The binder covers a loop-rich surface of an acetyltransferase from Alphaproteobacteria, along with parts of the neighboring helix and strands. It is a 64-residue minibinder with two helices joined by a long loop. All structures and binding outcomes here are predictions from modeled complexes, not measurements.

Target sequence: MITYRDAIPTDAAGMSRVLQDIITLTGRQRASDEAFCLRSYIENPANVKCTVAVDEAGQVMGFQSLTIAGPDNAYGTPEGWGSIGTHVSPAAHGRGIGRTLFQHTRAAAEGAGVEQIDASIGADNPEGQGYYGAIGFATWREANGRVQKVFRIAK

Starting binder: MTDAEIEALADRIMEEIERDDREYVKEYGDYDPPPGARVHPISPRMRAFLRRALLRKLRAARDA

Computed backbone of the complex, before any changes:
């Protein structure tokens, strides 16, 4: 039984473990410590939604973050668009977690009046590019070693 | 909590955010940052944006 709910501060440790497991599998380096997770995914003033997928033991299996893009952001996402990040534990792949996470994120985006959601994905990350394509994102920019895909919310 | 107290709290939180950003740059400044790294340093426009978002959340929490 997988439970989907809003992230709370005590989830930061589990979210950190998910990021670190992905780093171990892929070798793609990134910030992954618990304090970063708390600050960026839970306590970020620009947060719209952060959903965690947890197992019956309460272990975090994955999470998806949606923030509002501000001016001068690192990826050149237009201000006011949603900015999404998706992280699923390698051990939990193939269980539809990413697709279900997006059902929650899309609903939150709609409720917040977000009309576009941007995913900024490394050019060296074909799996991530494939995920966003499969759930309806389309490429709108390729530059600086990144592929950016947009999901357009009607109305 | 009064409007003045909310603004003072927001300013303290923004100082923490900016301090954390500076410590991140110090730690990763000579290293190619991973995808999703923060904008460094936080521009004045980004700071204002984050402060407005923070005030909205703090006011909503007070009024709930």
């Amino acid at each position: 039984m997988i439970t989907y709910r809003d992230a709370i501060p005590t989830d930061a440790a589990g979210m950190s473990r998910v990021l670190q497991d992905i780093i171990t599998l892929t070798g793609r380096q990134r910030a992954s410590d618990e304090a970063f997770c708390l600050r960026s995914y839970i306590e970020n003033p620009a947060n719209v939604k952060c959903t965690v997928a947890v197992d019956e033991a309460g272990q975090v299996m994955g999470f998806q973050s949606l923030t509002i893009a501000g001016p001068d952001n690192a990826y050149g996402t237009p201000e006011g668009w949603g900015s999404i990040g998706t992280h699923v534990s390698p051990a939990a792949h193939g269980r539809g977690i990413g697709r279900t996470l997006f059902q929650h994120t899309r609903a939150a985006a709609e409720g917040a009046g977000v009309e576009q959601i941007d995913a900024s994905i490394g050019a060296d990350n074909p799996e991530g590019q494939g995920y966003y394509g499969a759930i309806g994102f389309a490429t709108w920019r390729e530059a600086n070693g990144r592929v950016q895909k947009v999901f357009r919310i009607a109305k | 909590m009064t409007d003045a107290e909310i603004e003072a709290l927001a300013d303290r939180i923004m100082e923490e955010i900016e301090r954390d950003d500076r410590e991140y740059v110090k730690e990763y400044g000579d290293y190619d940052p991973p995808p999703g790294a923060r904008v460094h340093p936080i521009s004045p426009r980004m700071r204002a944006f984050l402060r407005r978002a923070l005030l909205r959340k703090l006011r909503a929490a007070r009024d709930a």

Each mutant is made from, and compared with, the parent sequence, meaning the best design so far. Mutations are always in the binder.

## Mutant 1

Problem: R38D changes a loop residue with no steady contact. R45F replaces a helix 2 arginine that rests on target P71 and forms salt bridges with target D72 and E79. Do they do anything to predicted binding?

Solution: Yes, they weaken it greatly, and the parent sequence stays. No reliable bound arrangement emerges. Removing positive charge beside an acidic patch is a plausible cause, though neither mutation is tested alone.

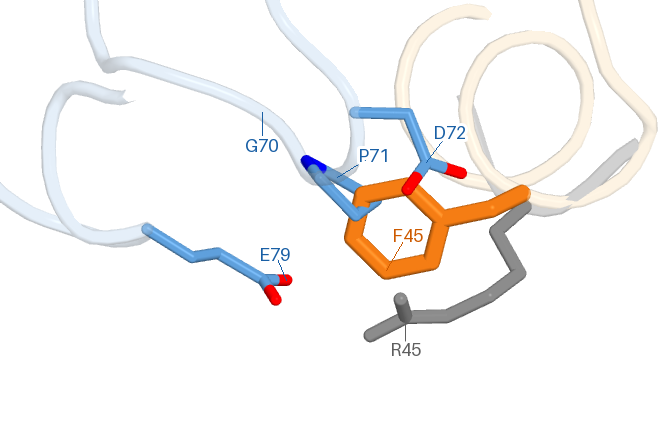
R45F is overlaid on the parent pose near target G70, P71, D72 and E79, with the old side chain gray, the new one orange and target residues blue. Dashes in these pictures mark polar contacts in a single prediction; a bond that most other predictions lack is treated as absent in the text.

## Mutant 2

Problem: E27R changes a helix 1 residue with no steady contact, and A37I a loop residue that grazes target A74 and Y75. Is the predicted effect on affinity positive, negative or null?

Solution: Positive, and both mutations are carried forward. R27 just reaches target D33, while I37 has no lasting partner. Reversing the charge near an aspartate may help, but such faint contacts explain little.

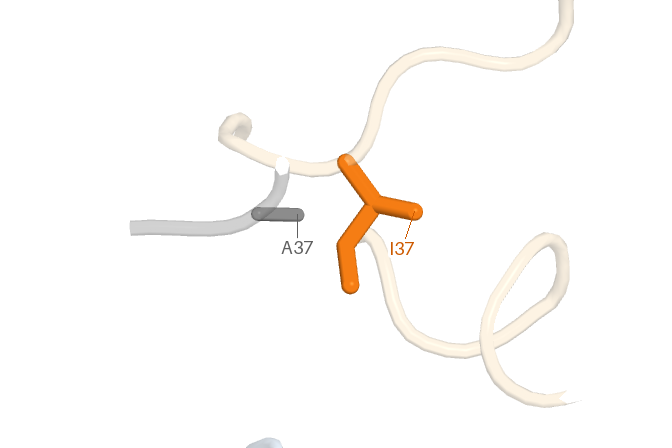
A37I is shown with no target residue close enough to draw.

## Mutant 3

Problem: V25I alters a helix 1 residue with no steady partner. M46D replaces a helix 2 methionine lying against target G70 and N73. Is this mutant predicted to bind more strongly?

Solution: No, it appears comparable and is not kept. I25 remains unengaged. D46 contacts target D72 and hydrogen-bonds to its backbone, bringing like charges close. Binder R45 settles against D72 but loses its salt bridge to target E79, so gains and costs may cancel.

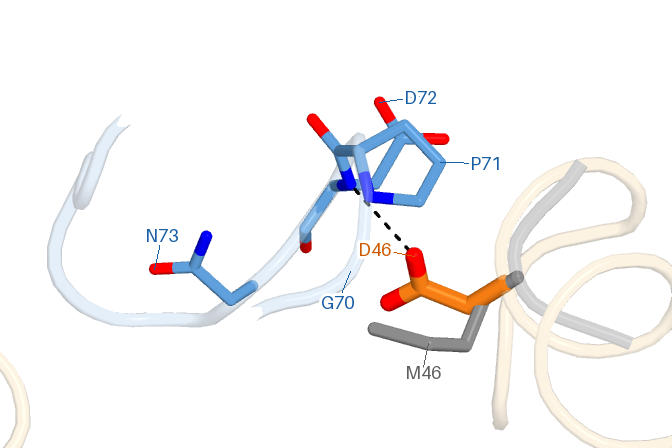
M46D is shown with target G70, P71, D72 and N73.

## Mutant 4

Problem: Binder D20 in helix 1 touches target R39, and binder L54 in helix 2 touches target P45. What is the net effect of D20L with L54H?

Solution: A net loss in predicted binding, so both are dropped. The new side chains keep the same partners, but leucine cannot complement arginine's charge, and histidine probably suits the nonpolar proline less well. Although binder Y24 gains a hydrogen bond to target D33, binder I17, Y31 and F49 lose contact with target P45, Q29 and A69, respectively.

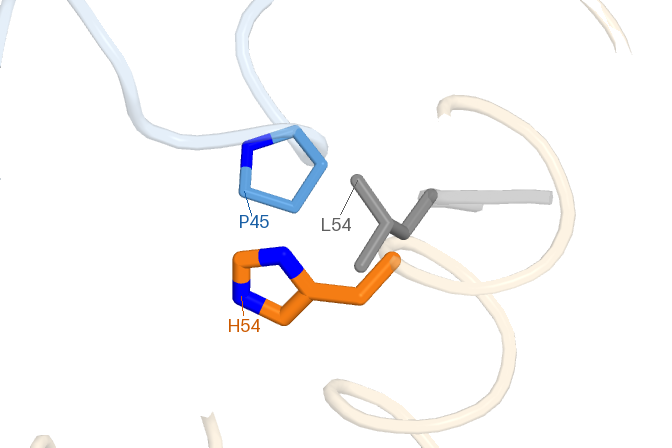
L54H is shown with target P45.

## Mutant 5

Problem: Binder I17 in helix 1 rests on target P45, and binder P34 in the loop on target R146. Were the binder to carry I17L and P34D, how would it fare?

Solution: Likely on par with the parent sequence, which stays. L17 still covers P45, as befits a similar hydrophobic residue. D34 only brushes target Q29, and binder Y31 loses its contact there, apparently at little net cost.

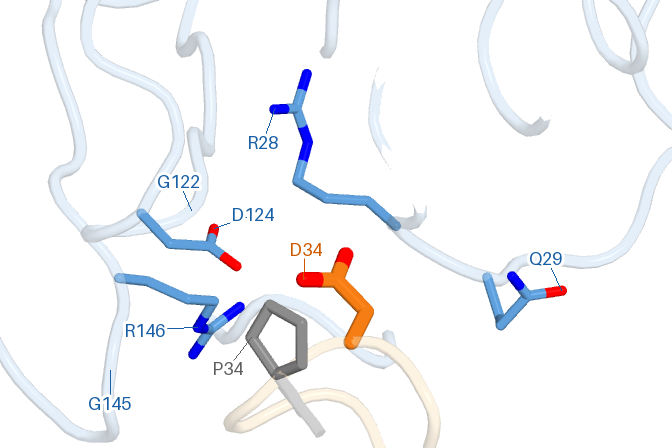
P34D is shown with nearby target residues, including Q29, D124 and R146.

## Mutant 6

Problem: I17L again changes the residue on target P45, while M46N replaces the methionine against target G70 and N73. Does this pair affect predicted binding at all?

Solution: Yes, it weakens it, and neither is kept. L17 touches target R39 and P45, and N46 meets target G70 and P71. Since I17L also appears in a neutral mutant, suspicion falls on asparagine, which offers less nonpolar surface than methionine and lacks the hydrogen bond that aspartate makes.

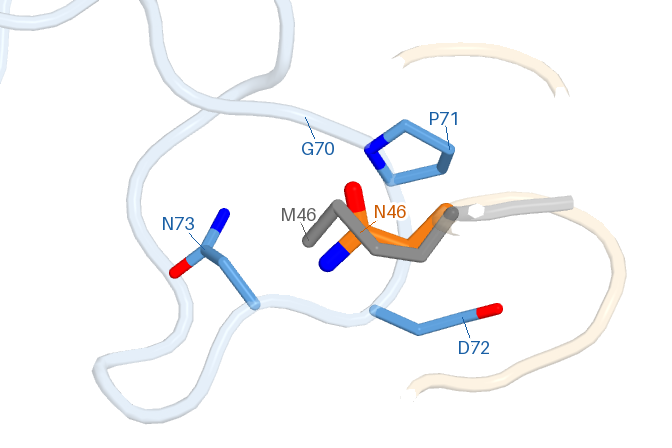
M46N is shown with target G70, P71, D72 and N73.

## Mutant 7

Problem: R38K changes a loop residue that grazes target A74, and M46D again replaces the methionine on target G70 and N73. Is the computed effect on affinity positive, negative or null?

Solution: Positive, and this becomes the parent sequence. K38 has no steady contact. D46 again hydrogen-bonds to the backbone of target D72, and binder R45 again trades its bridge to target E79 for packing against D72. The same changes occur in the neutral Mutant 3, so the accompanying mutation may matter, though the contacts do not show how.

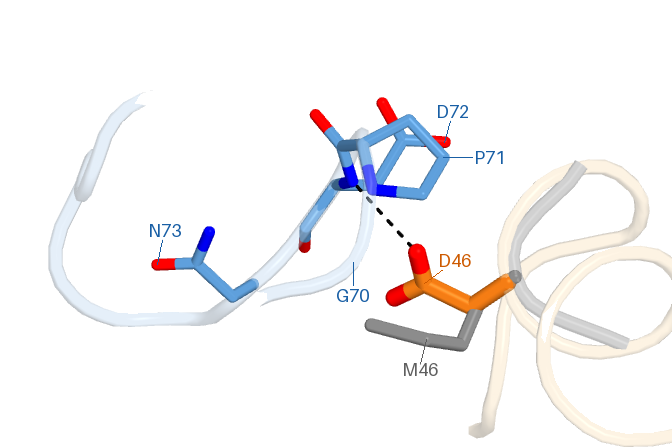
M46D is shown beside target G70, P71, D72 and N73.

## Mutant 8

Problem: D20Y replaces an aspartate now salt-bridged to target R39. F49L replaces a helix 2 ring lying across target I68, A69, G70 and P71. Is stronger binding predicted?

Solution: No, it appears far weaker, with no dependable pose, and the mutant is discarded. Leucine may be unable to cover this strand and loop as a broad, flat ring does, and tyrosine cannot preserve the salt bridge.

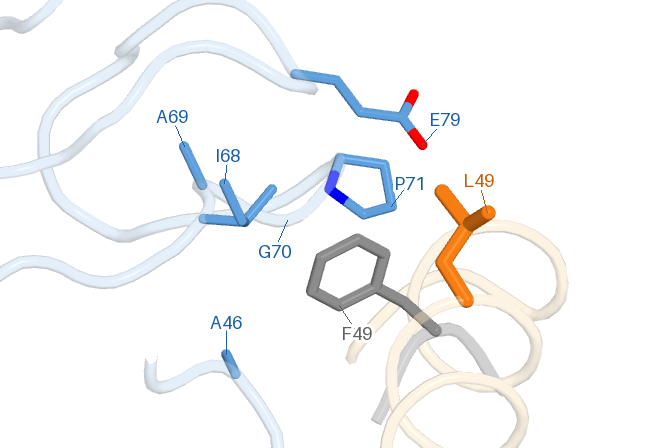
F49L is overlaid on the parent pose near target I68, A69, G70 and P71.

## Mutant 9

Problem: E16L changes a helix 1 residue that skims target R39, and F49S replaces the ring spanning target I68 to P71. What is the net effect on binding?

Solution: A large predicted loss, leaving the parent sequence unchanged. The binder cannot be placed with confidence. Given how lightly E16 touches the target, exchanging a large hydrophobic ring for a small polar serine is the likelier cause.

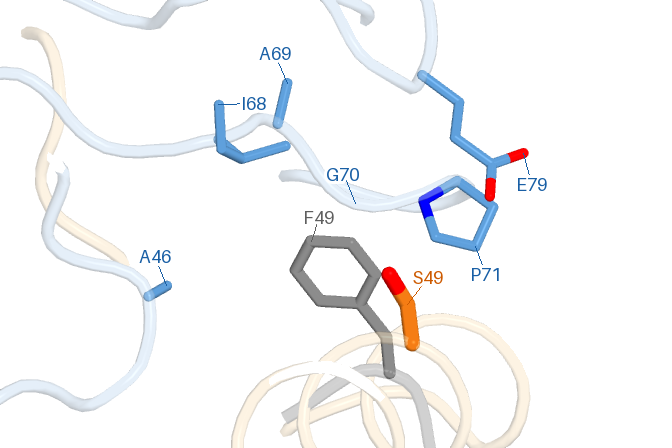
F49S is shown with nearby target residues, including I68, A69, G70 and P71.

## Mutant 10

Problem: Binder Y28 in helix 1 rests on target A31 and hydrogen-bonds to target D33. Binder L50 in helix 2 lightly touches target N44, P45 and A46. How would a binder with Y28L and L50Y fare?

Solution: Likely worse than the parent sequence, which stays. L28 only grazes A31 and has no hydroxyl to offer D33. Y50 presses on P45 and A46, but binder L54 loses its hold on P45. Either the missing hydrogen bond or crowding around the proline could be responsible.

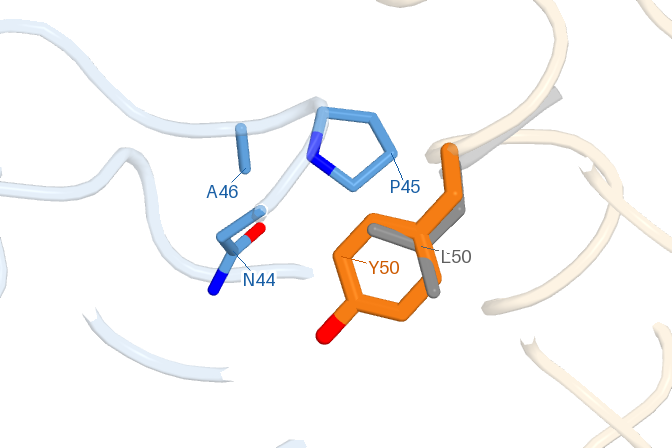
L50Y is shown with target N44, P45 and A46.

## Mutant 11

Problem: Y28M replaces the tyrosine on target A31 and D33, and F49T the ring on target I68 to P71. Do they change predicted binding?

Solution: Yes, they weaken it sharply and are dropped. No convincing complex emerges. Methionine lacks the hydroxyl and threonine is short and polar, so both helices may lose their grip together.

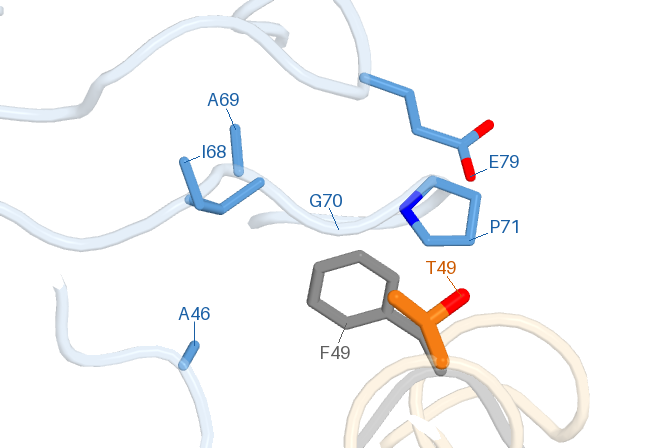
F49T is overlaid on the parent pose near target I68, A69, G70 and P71.

## Mutant 12

Problem: D20Y replaces the salt-bridge partner of target R39, and A53Y a small helix 2 residue against target P45. Is the expected effect on affinity positive, negative or null?

Solution: Negative, so neither is kept. Y20 lies against R39, which now pairs with binder D21. Y53 reaches target A46 and I68 and hydrogen-bonds to the backbone of target N47. These new contacts may not repay the loss of the original charge pair and alanine's close fit. The setback is milder than in Mutant 8, which shares D20Y, hinting that F49L does much of the damage there.

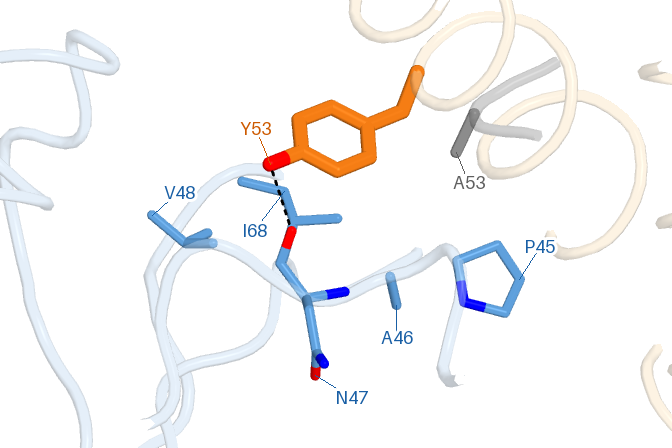
A53Y is shown with target P45, A46, N47, V48 and I68.

## Mutant 13

Problem: D20P replaces the aspartate paired with target R39, and F49N the ring over target I68 to P71. Is this mutant predicted to bind more strongly?

Solution: No, it appears to bind far more weakly and is set aside. With no trustworthy pose, the reasons are inferred: proline can disrupt helix 1 as well as remove the salt bridge, and asparagine offers little hydrophobic surface.

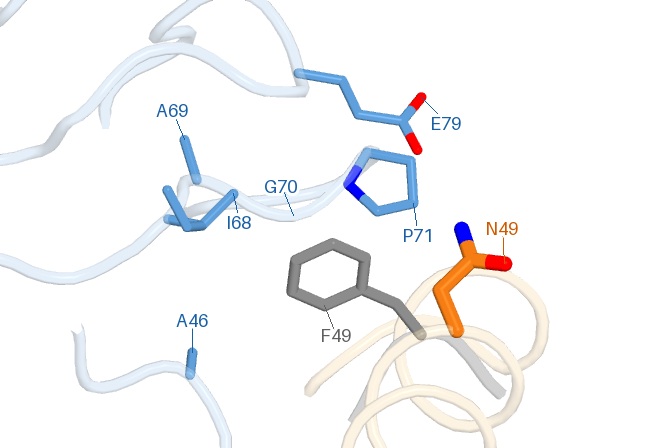
F49N is overlaid on the parent pose near target I68, A69, G70 and P71.

## Mutant 14

Problem: D46P replaces the aspartate hydrogen-bonded to the backbone of target D72, and L50M the leucine skimming target N44, P45 and A46. What is the net effect?

Solution: A large loss in predicted binding, with no reliable placement, so the parent sequence stays. L50M is chemically mild, making proline the stronger suspect. It cannot form the hydrogen bond and may distort the beginning of helix 2.

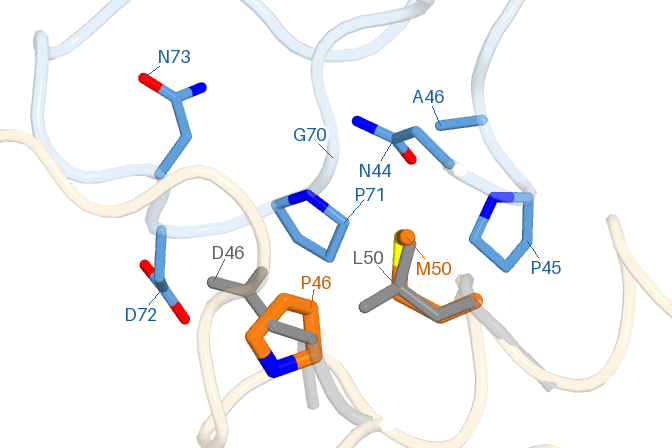
D46P and L50M are shown with target N44 to A46 and G70 to N73.

## Mutant 15

Problem: In the binder's loop, Y31 rests on target Q29, and K38 has no steady partner. Were the binder to carry Y31L and K38Y, how would it fare?

Solution: Likely better, and both are carried forward. L31 lies against target Q29 and R30, while Y38 just reaches target R39. The binder shifts: its R27 settles on target D33, its Y28 gains hydrogen bonds to the backbone of target S32 and D33, and its I37 leaves target R146. Better seating of helix 1 may explain the gain, which cannot be assigned to either mutation alone.

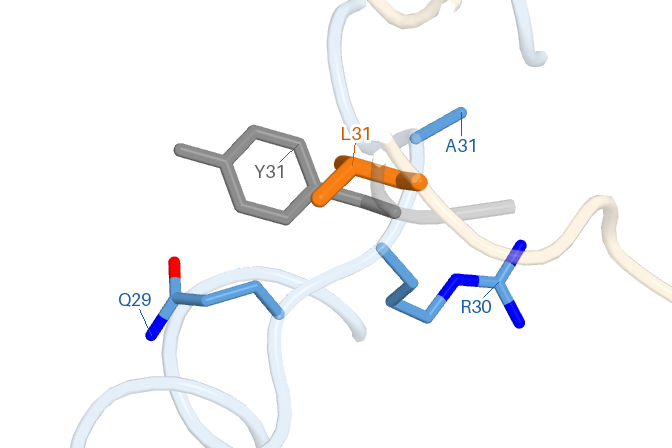
Y31L is shown with target Q29, R30 and A31.

## Mutant 16

Problem: Y38R replaces the tyrosine grazing target R39, and D46E lengthens the side chain hydrogen-bonded to the backbone of target D72. Do they do anything to predicted binding?

Solution: Yes, they weaken it and are not kept. R38 brushes target A74 and Y75, and E46 touches D72 without the hydrogen bond. As the pose shifts, binder E16 gains a salt bridge to target R39, but binder R27 loses its bridge to target D33, and binder Y28 its bond to target S32. These losses probably outweigh the gains.

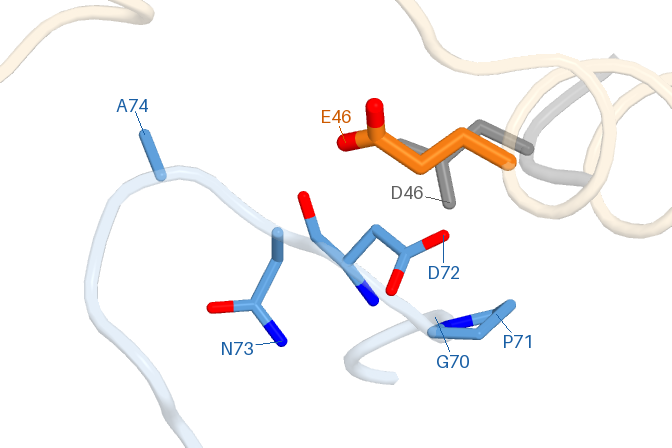
D46E is shown with target G70, P71, D72, N73 and A74.

## What this target wants

The best design is Mutant 15, which differs from the start by E27R, Y31L, A37I, R38Y and M46D. It is predicted to bind far better than the starting binder, with a confidently modeled interface.

Final binder: MTDAEIEALADRIMEEIERDDREYVKRYGDLDPPPGIYVHPISPRDRAFLRRALLRKLRAARDA

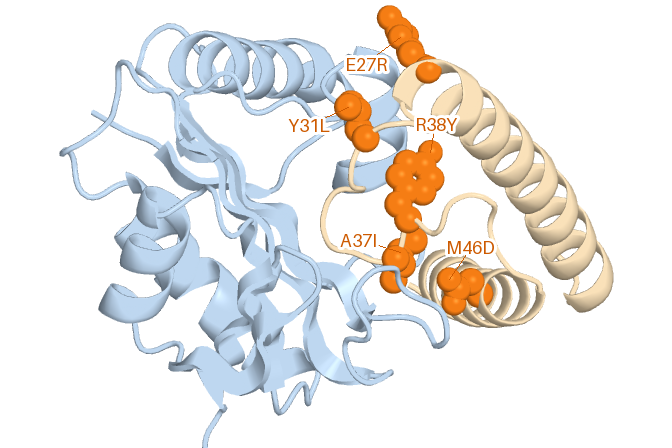
The final complex is shown with the target pale blue, the binder pale orange and the side chains that differ from the start as orange spheres.

The predictions favor keeping the aromatic binder F49 across target I68 to P71. Every mutant replacing it fares far worse, although each carries a second mutation. Nearby, target D72 suits polar partners: a salt bridge from binder R45 and hydrogen bonds from binder S43 and D46. Target P45 suits nonpolar ones, namely binder I17, L50, L54 and the small A53.

Along helix 1, the predictions favor complementary charges, with binder D20 facing target R39 and binder R27 facing target D33. Binder Y28 adds both packing and hydrogen bonds at target A31 to D33, and binder L31 covers target Q29 and R30.

They disfavor mutants that put proline into the helical contact positions, bring bulky or polar rings around target P45, or remove the charge at binder positions 20 or 45. Added contacts alone do not ensure better predicted binding, especially when they displace existing ones.